Substitutions in a nanobody against V-type ATP synthase subunit F

The target was V-type ATP synthase subunit F from a Hydrogenedentes bacterium.

Target sequence: MPNVIALTRGQTSLQLSLAGVFVEETQTVDEAEKRLGELLETREARVIIVQEEYRTEFSEWFVERVRRHKGLPLIVYCPAFEEEDSNVDAYLTAVLKPAIGYEIRLE

Starting nanobody, numbered sequentially rather than by an antibody scheme: QVQLAESGGGLVQPGGSLRLSCSASGGTGSLVYMGWYRQAPGKQRELVASIVDLGIIITNYADSVKGRFTISRDNVEKRVYLEMNNLKPEDTAVYYCNAFFGVRQYWGQGTQVTVSS

Predicted complex (target, then binder):
């Protein structure tokens, strides 16, 4: 099981894949909701990157489930990289790199 | 329009302390990442400390400041702080606040920190 899994689509999936992130491309919010729910249950991944558009489309009960989730995996919402003036490389370095390198101590 | 405002810089003797503050205004949405960079004369801008809120707080520090500097944030006030202790002449630089609102990166104007006898 990869430490980091992305649930994204389109150009965002391409950019993350080129950066070396394992992508399980999702075409619909329903696919993303189901898969994220499974990954939260198994807790085998360390970081799950989710297409930000899905956040606004998830059912209310699922949003609450994600909000209540504690510990690993960490959920990072990734904005669409389709905009010309987005700072993709800066965003990946500033936000994703610390999340990928984070270790939760089991003390 | 997003604005970042730094304060707390100044002149201090070696071994002294300063507390930098940065407030964010004008932005919408979640403020996930805030950080401090510094640029000394003749050198490139470097990361000093960063703080990311992903439901848990993750901090990072440059090796040169670990144990001496502490980053913290106030989510209610949308502020980030850098407590700098045991300051050394090599800490002399302009310190810049950095933040992301969504994918967009924003910078403050910088505040001068000078550590000199």
């Amino acid at each position: 099981m990869p430490n980091v899994i992305a649930l994204t689509r389109g150009q965002t999936s391409l950019q993350l894949s080129l950066a070396g992130v394992f992508v399980e491309e999702t075409q619909t919010v329903d696919e993303a909701e189901k898969r994220l729910g499974e990954l939260l249950e198994t807790r085998e991944a360390r970081v799950i990157i989710v297409q930000e558009e899905y956040r606004t489309e998830f059912s209310e009960w699922f949003v609450e489930r994600v909000r209540r989730h504690k510990g690993l995996p960490l959920i990072v919402y990734c904005p669409a990289f389709e905009e010309e003036d987005s700072n993709v490389d800066a965003y990946l370095t500033a936000v994703l790199k610390p999340a990928i390198g984070y270790e939760i101590r089991l003390e | 329009q997003v604005q970042l405002a730094e304060s707390g810089g100044g002149l201090v003797q070696p071994g002294g302390s300063l507390r930098l503050s940065c407030s964010a205004s004008g932005g919408t949405g979640s403020l996930v990442y805030m950080g401090w960079y510094r640029q000394a004369p003749g050198k490139q801008r470097e990361l000093v400390a960063s703080i990311v809120d992903l439901g848990i707080i993750i901090t990072n520090y440059a090796d040169s400041v670990k144990g001496r500097f502490t980053i913290s944030r106030d989510n209610v006030e949308k502020r980030v702080y850098l407590e700098m202790n045991n300051l050394k002449p090599e800490d002399t630089a302009v310190y810049y606040c950095n933040a992301f609102f969504g994918v967009r990166q924003y910078w403050g104007q910088g505040t001068q920190v000078t550590v000199s006898s």

None of these binders was made or tested, and every structure and binding effect is a prediction.

Trial 1 combined I58D and Q105D, and we'd expect this variant to bind more weakly than the incumbent, the best design so far, which was then the starting nanobody. The binder's Ile58, in CDR2, had rested against the target's Tyr102, while Gln105, in CDR3, had only grazed the target's Asn87 and Ala90. With both aspartates, no reliable binding arrangement emerged. Replacing a hydrophobic contact with a charge may have hurt, but the two effects could not be separated.

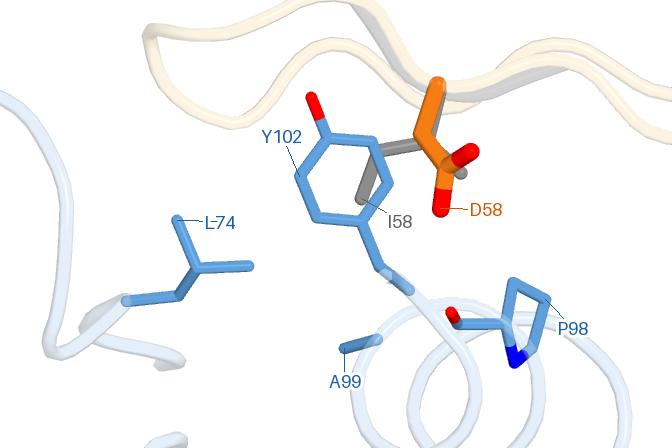
I58D near target Leu74, Pro98, Ala99 and Tyr102, with the variant laid onto the earlier pose, the old side chain gray, the new one orange and target residues blue. In every panel, a dashed line is a polar contact in that particular model; the text counts only contacts that most of the models share.

With Y33D and G102D, in trial 2, the modelled complex seemed more loosely bound. The binder's Tyr33, in CDR1, had leaned on the target's helical Ala94, and its Gly102, in CDR3, had brushed target Pro79 and Tyr91. The variant could not be placed with confidence. Those largely nonpolar neighbors would plausibly offer little to either carboxylate.

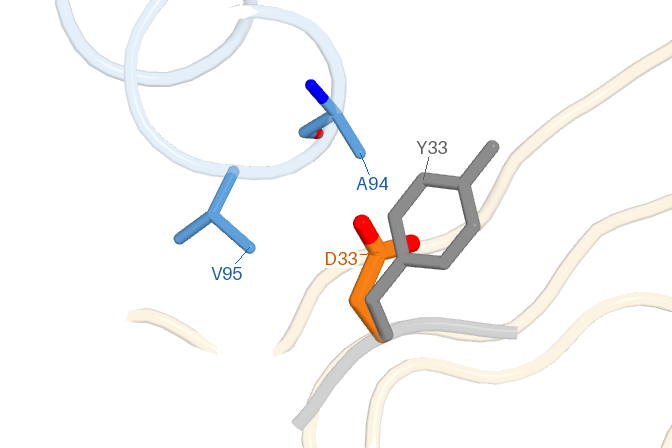
Y33D beside target Ala94 and Val95, with the variant laid onto the earlier pose.

Trial 3 put leucines at two of those positions, Y33L and Q105L, and the predicted effect on binding was unfavorable. Tyr33's contact with target Ala94 and Gln105's light touch on target Asn87 and Ala90 gave way to another uncertain pose. No charge had been added this time, and the contacts did not explain the result.

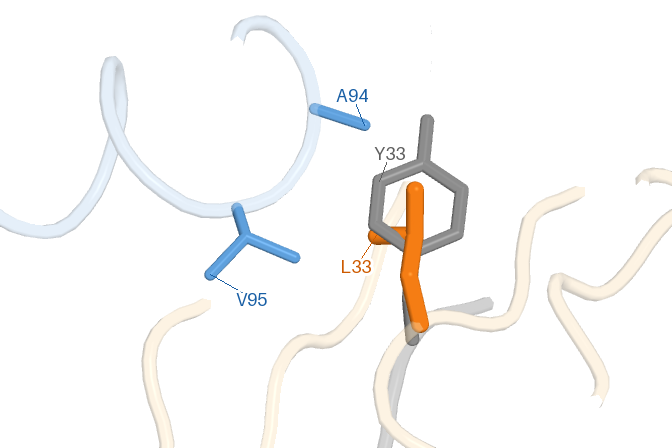
Y33L beside target Ala94 and Val95.

For V52F, in trial 4, predicted affinity was lower than the incumbent's. The binder's Val52, in CDR2, had sat against Pro98 of the target's helix. With phenylalanine there, no dependable pose was found, suggesting that a rigid ring was too bulky for the space.

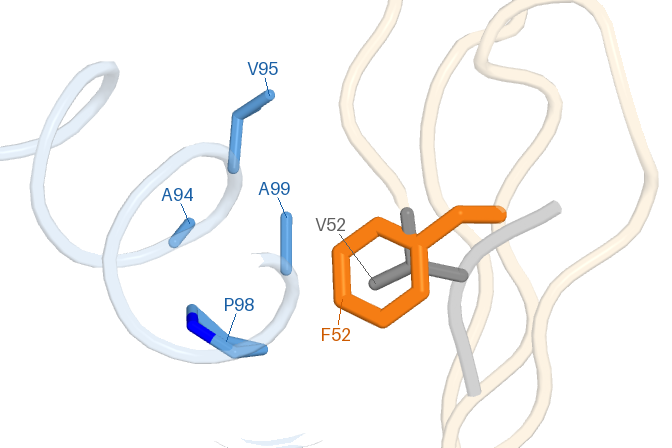
V52F with target Ala94, Val95, Pro98 and Ala99.

The bottom line on trial 5, V103W, was greatly improved predicted binding. Val103, in the binder's CDR3, had touched target Pro79, Ser86 and Tyr91. Tryptophan kept Pro79 and Tyr91 and reached Gln15, Cys78, Phe81, Val88 and Leu92 as well. It also hydrogen-bonded to the backbone of Pro79, and its own backbone bonded to that of target Asn87. The large indole, with its hydrogen-bond donor, apparently filled a pocket that valine had only begun to occupy.

Elsewhere, the binder's Ser30 gained a hydrogen bond to target Glu52, Val32 met target Pro79, and Tyr33 met target Val95, while Leu54 and Ile56 lost touch with target Ala99 and Tyr102, respectively. This variant became the incumbent.

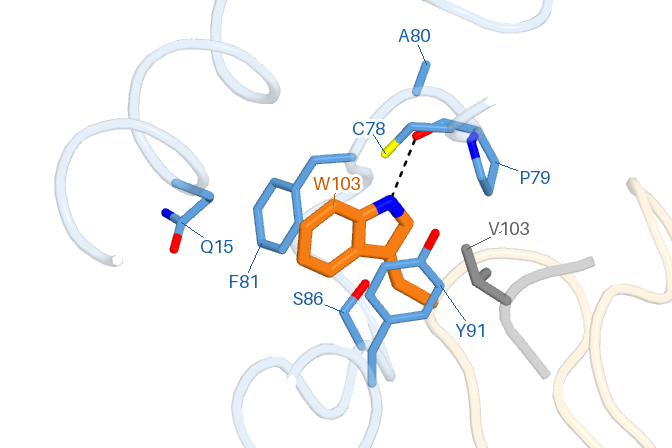
V103W among target Gln15, Cys78, Pro79, Ala80, Phe81, Ser86 and Tyr91.

Modelling trial 6, I56M with I58V, suggested better binding to the target. In CDR2, Ile56 had pressed against target Leu74, whereas methionine skimmed the strand from Leu74 to Val76. Ile58 had contacted target Ala99 and Tyr102, whereas valine only brushed Pro98 and Ala99. Lighter contacts hardly explained a gain, although the binder's Leu54 newly reached target Leu96, so the loop may have settled more comfortably. Both substitutions were carried forward, and neither could be credited alone.

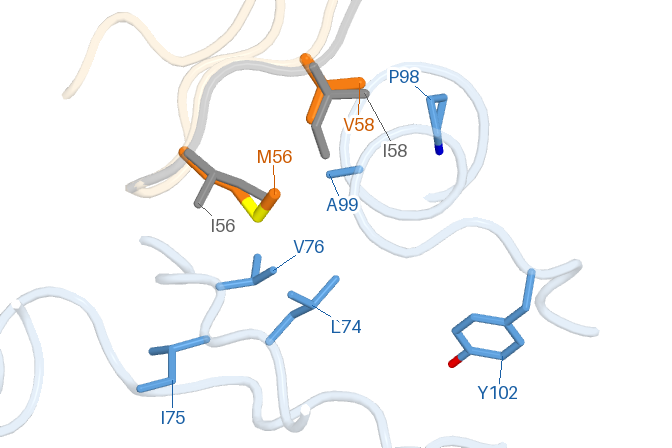
I56M and I58V with target Leu74, Ile75, Val76, Pro98, Ala99 and Tyr102.

For the F100D variant of trial 7, we'd expect binding to be much weaker than the incumbent's. Phe100, in the binder's CDR3, had covered Ala90, Tyr91, Ala94 and Val95 on one face of the target's helix. With aspartate, no credible pose remained. The likely reason was that a short, charged side chain could not replace a broad nonpolar ring on that hydrophobic face.

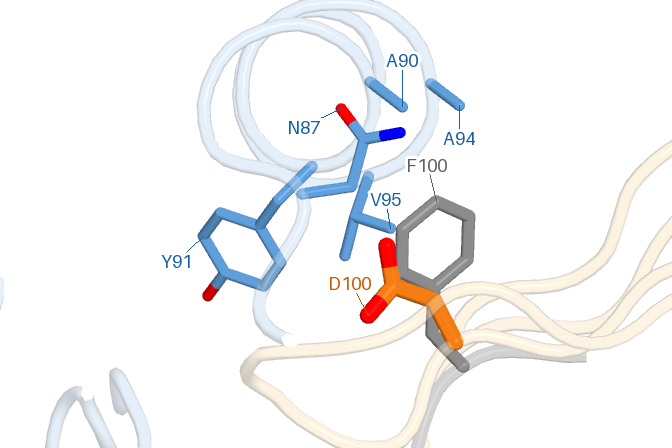
F100D near target Asn87, Ala90, Tyr91, Ala94 and Val95, with the variant laid onto the earlier pose.

With L54F and V58G, in trial 8, the predicted complex seemed less tightly held. The binder's Leu54 had nestled against target Val76, Val95 and Leu96, with a backbone hydrogen bond to the strand at Tyr77. Phenylalanine kept that bond and Val76, but exchanged Val95 and Leu96 for Ala99. Glycine gave up Val58's faint contacts with target Pro98 and Ala99. A poorly fitting ring, a more flexible CDR2, or both could have been responsible.

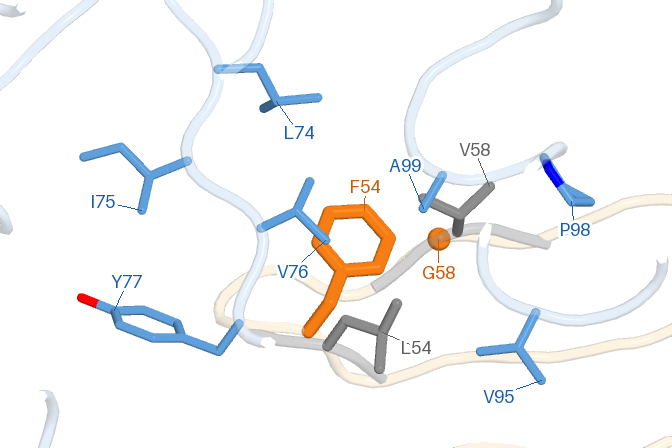
L54F and V58G with target Leu74, Ile75, Val76, Tyr77, Val95, Pro98 and Ala99.

Trial 9 paired L54M with G102Q, and the computed effect on binding was strongly unfavorable. Methionine preserved Leu54's backbone bond to target Tyr77 and its contacts with Val95 and Leu96, trading Val76 for Tyr77 and Cys78. Glutamine lay against target Pro79, which Gly102 had merely grazed along with Tyr91. Little in these contacts accounted for so large a loss, though CDR3 may have needed glycine's small size or backbone freedom.

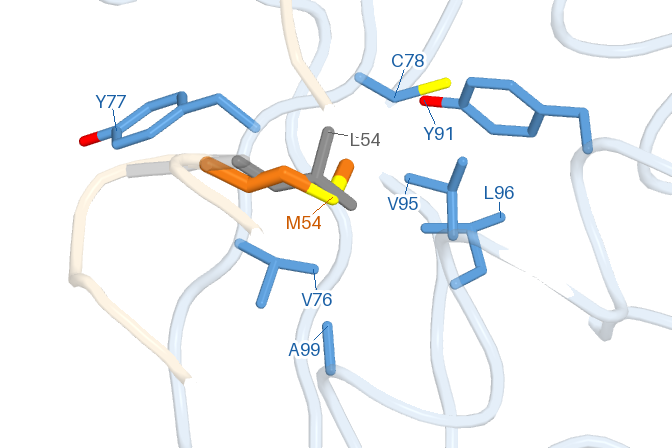
L54M among target Val76, Tyr77, Cys78, Tyr91, Val95, Leu96 and Ala99.

For V52I, in trial 10, predicted affinity was higher than the incumbent's. The binder's Val52 had by then been resting on target Val95, and isoleucine extended that contact to Pro98 and Ala99, although Leu54 lost target Leu96. One extra carbon seemed to fill the space along the helix without the bulk of a ring. Ile52 joined the incumbent.

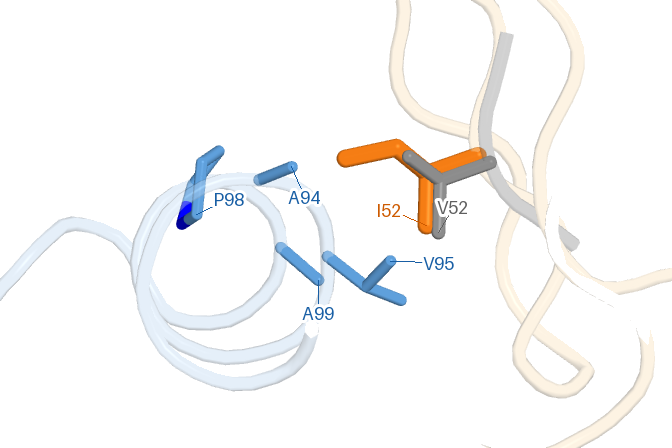
V52I against target Ala94, Val95, Pro98 and Ala99.

Trial 11 combined Y33G with I52V, and the upshot was predicted binding essentially unaffected. Glycine abandoned Tyr33's contacts with target Ala94 and Val95, and valine kept target Pro98 and Ala99 but lost Val95. The binder's Val32 picked up Val95 and Leu54 gained target Leu96 and Ala99, while Arg104 stopped packing against target Glu82. Neighbors may thus have compensated, and Tyr33 looked dispensable in this setting. The incumbent stayed.

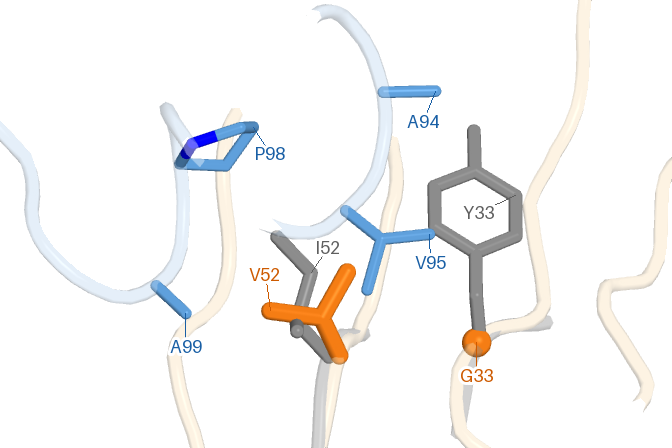
I52V and Y33G with target Ala94, Val95, Pro98 and Ala99.

Modelling R104D, in trial 12, suggested far poorer binding. Arg104, in the binder's CDR3, had lain along the target's acidic loop, touching Glu82 and Asp85, forming a salt bridge with Glu82 and hydrogen-bonding to the backbone of Glu84. Aspartate lost all this and put a negative charge close to Asp85. Next door, Trp103 lost target Leu16 and Ser86 and its backbone bond to Asn87. Attraction had apparently turned into repulsion, unsettling the neighboring pocket too.

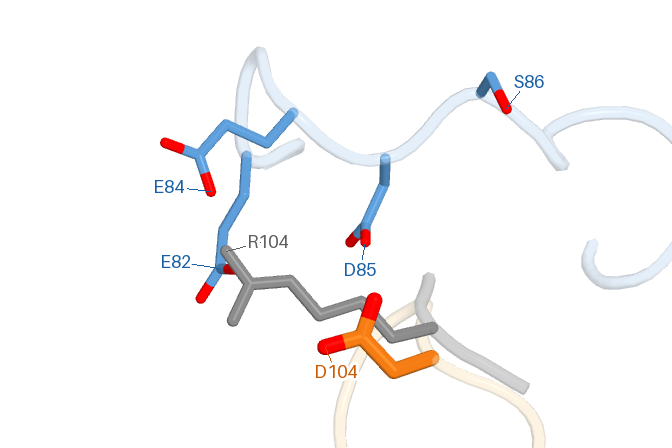
R104D beside target Glu82, Glu84, Asp85 and Ser86.

For W103I, in trial 13, we'd expect much weaker binding than the incumbent's. Isoleucine held on to target Pro79, Phe81 and Tyr91 and touched Asp85, but lacked tryptophan's reach to Gln15, Leu16, Cys78, Ser86 and Val88, and its hydrogen bonds. The binder's Val32 also lost target Pro79, and Arg104 loosened its hold on the acidic loop. Leu54 regained target Leu96, evidently too little to compensate. Hydrophobicity alone seemed insufficient for this pocket.

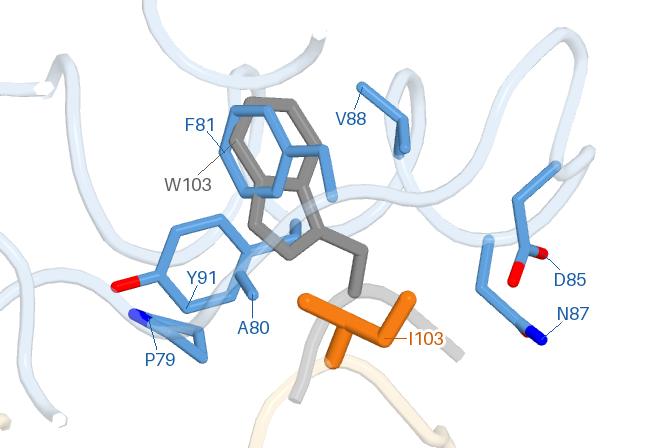
W103I among target Pro79, Ala80, Phe81, Asp85, Asn87, Val88 and Tyr91.

With I52Y, in trial 14, the modelled complex seemed far more loosely bound. Tyrosine retained target Pro98 and Ala99 but lost Ile52's contact with Val95, and the binder's Val58 came away from target Ala99. Taken with the earlier phenylalanine, this suggested that an aromatic ring at this position kept CDR2 from seating closely against the helix.

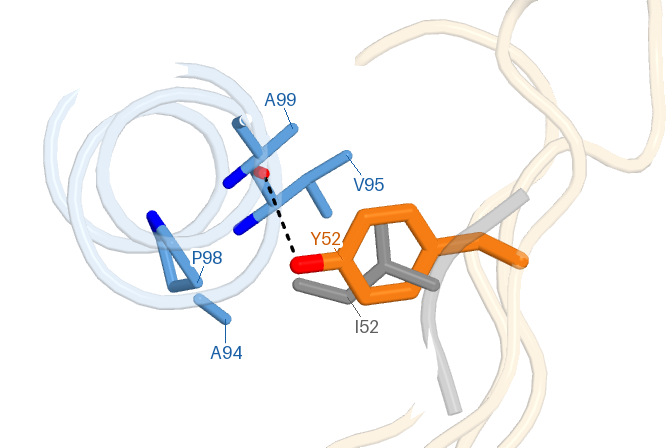
I52Y with target Ala94, Val95, Pro98 and Ala99.

Trial 15 introduced S30Y and G102Y, and their predicted effect was strongly unfavorable. Ser30, in CDR1, had hydrogen-bonded to target Glu52, whereas Tyr30 found no lasting partner. The binder's new Tyr102 met Glu52 and hydrogen-bonded to target Arg55, replacing glycine's light touch on Pro79 and Tyr91. Meanwhile Val32 shifted from target Pro79 to Val95, Leu54 lost its backbone bond to target Tyr77, and Trp103 lost target Gln15. The new contacts seemed to come at the expense of the established fit, though neither tyrosine could be blamed alone.

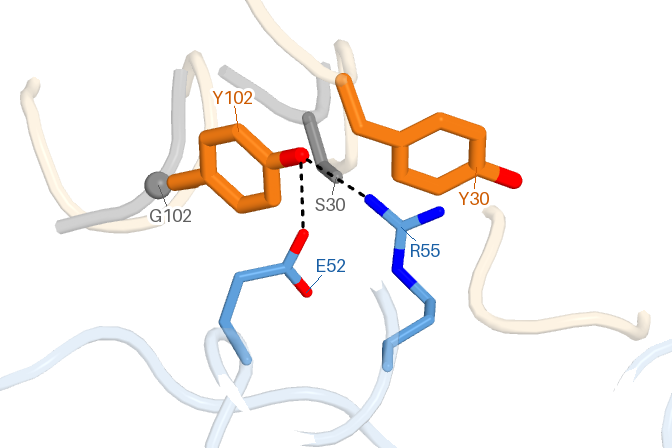
G102Y and S30Y with target Glu52 and Arg55, the old binder laid onto the new pose.

For V32I with W103T, in trial 16, predicted affinity was much lower than the incumbent's. The binder's Val32 had touched target Pro79, whereas isoleucine touched Tyr91. Threonine kept only target Pro79, Phe81 and Tyr91 from tryptophan's pocket, with neither hydrogen bond, and Arg104 no longer packed against target Glu82. The underfilled pocket was a plausible cause, though the pairing left that open.

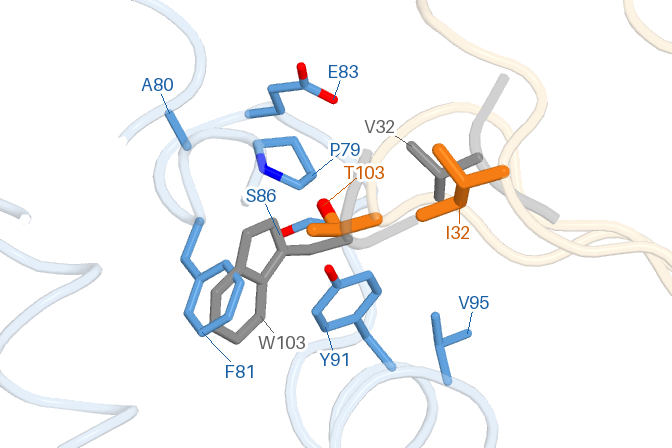
W103T and V32I with target Pro79, Ala80, Phe81, Glu83, Ser86, Tyr91 and Val95.

Trial 17 took W103T alone, and the verdict was far poorer predicted binding, so this substitution sufficed for a large loss. Threonine again touched target Pro79, Phe81 and Tyr91, and here it kept the backbone bond to Asn87 and hydrogen-bonded to Ser86. Yet tryptophan's wider contacts were gone, Val32 left target Pro79, and Arg104 lost some of its grip on the acidic loop. Polar bonds apparently could not replace the missing ring.

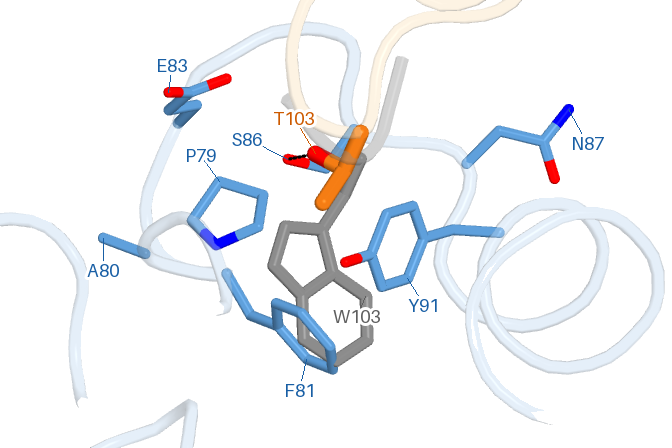
W103T among target Pro79, Ala80, Phe81, Glu83, Ser86, Asn87 and Tyr91.

Modelling trial 18, W103V, which restored the starting residue, suggested much poorer binding. Valine reached only target Pro79, Phe81 and Tyr91 and made neither of tryptophan's hydrogen bonds. As with isoleucine, Val32 and Arg104 lost contacts while Leu54 regained target Leu96. Tryptophan thus appeared both to fill its pocket and to position the binder residues around it.

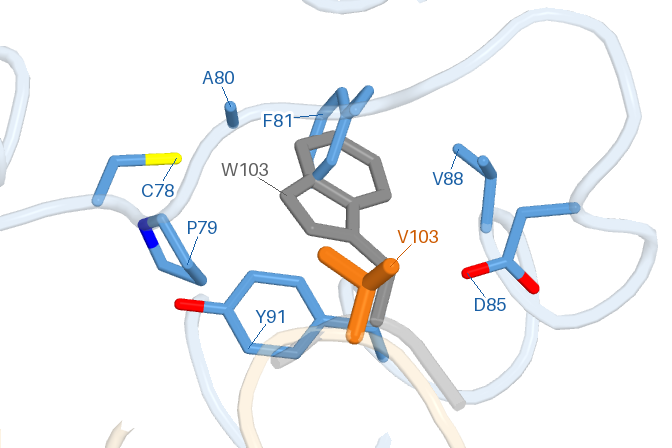
W103V among target Cys78, Pro79, Ala80, Phe81, Asp85, Val88 and Tyr91.

For trial 19, I52V with F100I, we'd expect binding to be far weaker than the incumbent's. Ile52 had contacted target Val95, Pro98 and Ala99, and Phe100 had spanned the helix from Ala90 to Val95, but the variant had no trustworthy pose. Since the trial 6 design had held a pose with Val52 and differed only at position 100, suspicion fell on Ile100, which presumably could not match the flat ring's coverage.

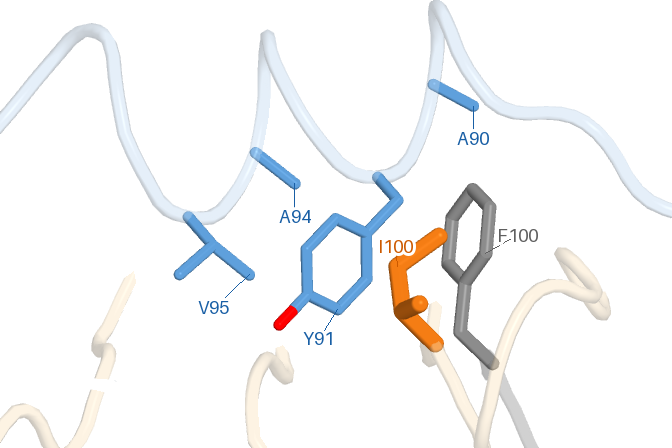
F100I with target Ala90, Tyr91, Ala94 and Val95.

The best design overall was therefore the one from trial 10, carrying V52I, I56M, I58V and V103W. Its interface was modelled with confidence, and it was predicted to bind far better than the starting nanobody.

Its sequence was: QVQLAESGGGLVQPGGSLRLSCSASGGTGSLVYMGWYRQAPGKQRELVASIIDLGMIVTNYADSVKGRFTISRDNVEKRVYLEMNNLKPEDTAVYYCNAFFGWRQYWGQGTQVTVSS

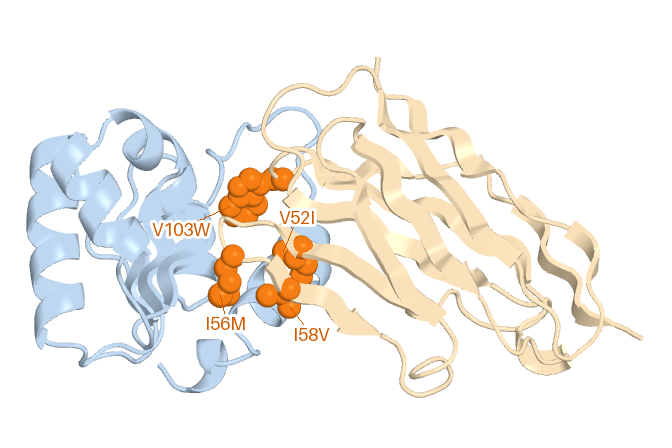
The whole final complex, with the target pale blue, the binder pale orange and side chains that differ from the start as orange spheres.

Against this target, the predictions favored, above all, a CDR3 with tryptophan at 103 to fill the pocket around target Pro79, Phe81 and Tyr91, phenylalanine at 100 to cover the hydrophobic helix face, and arginine at 104 to meet the acidic loop. In CDR2 they favored aliphatic side chains: isoleucine at 52 against target Val95, Pro98 and Ala99, leucine at 54 with its backbone bonded to the target's strand, and methionine at 56 together with valine at 58. In CDR1, Ser30 and Val32 supplied supporting contacts, while Tyr33 could be spared in one setting.

The predictions disfavored smaller side chains at 103, aromatic rings at 52, aspartate or isoleucine at 100, and negative charge at 104. They also leaned toward keeping Gly102 and Leu54, although every replacement of either came with a second substitution.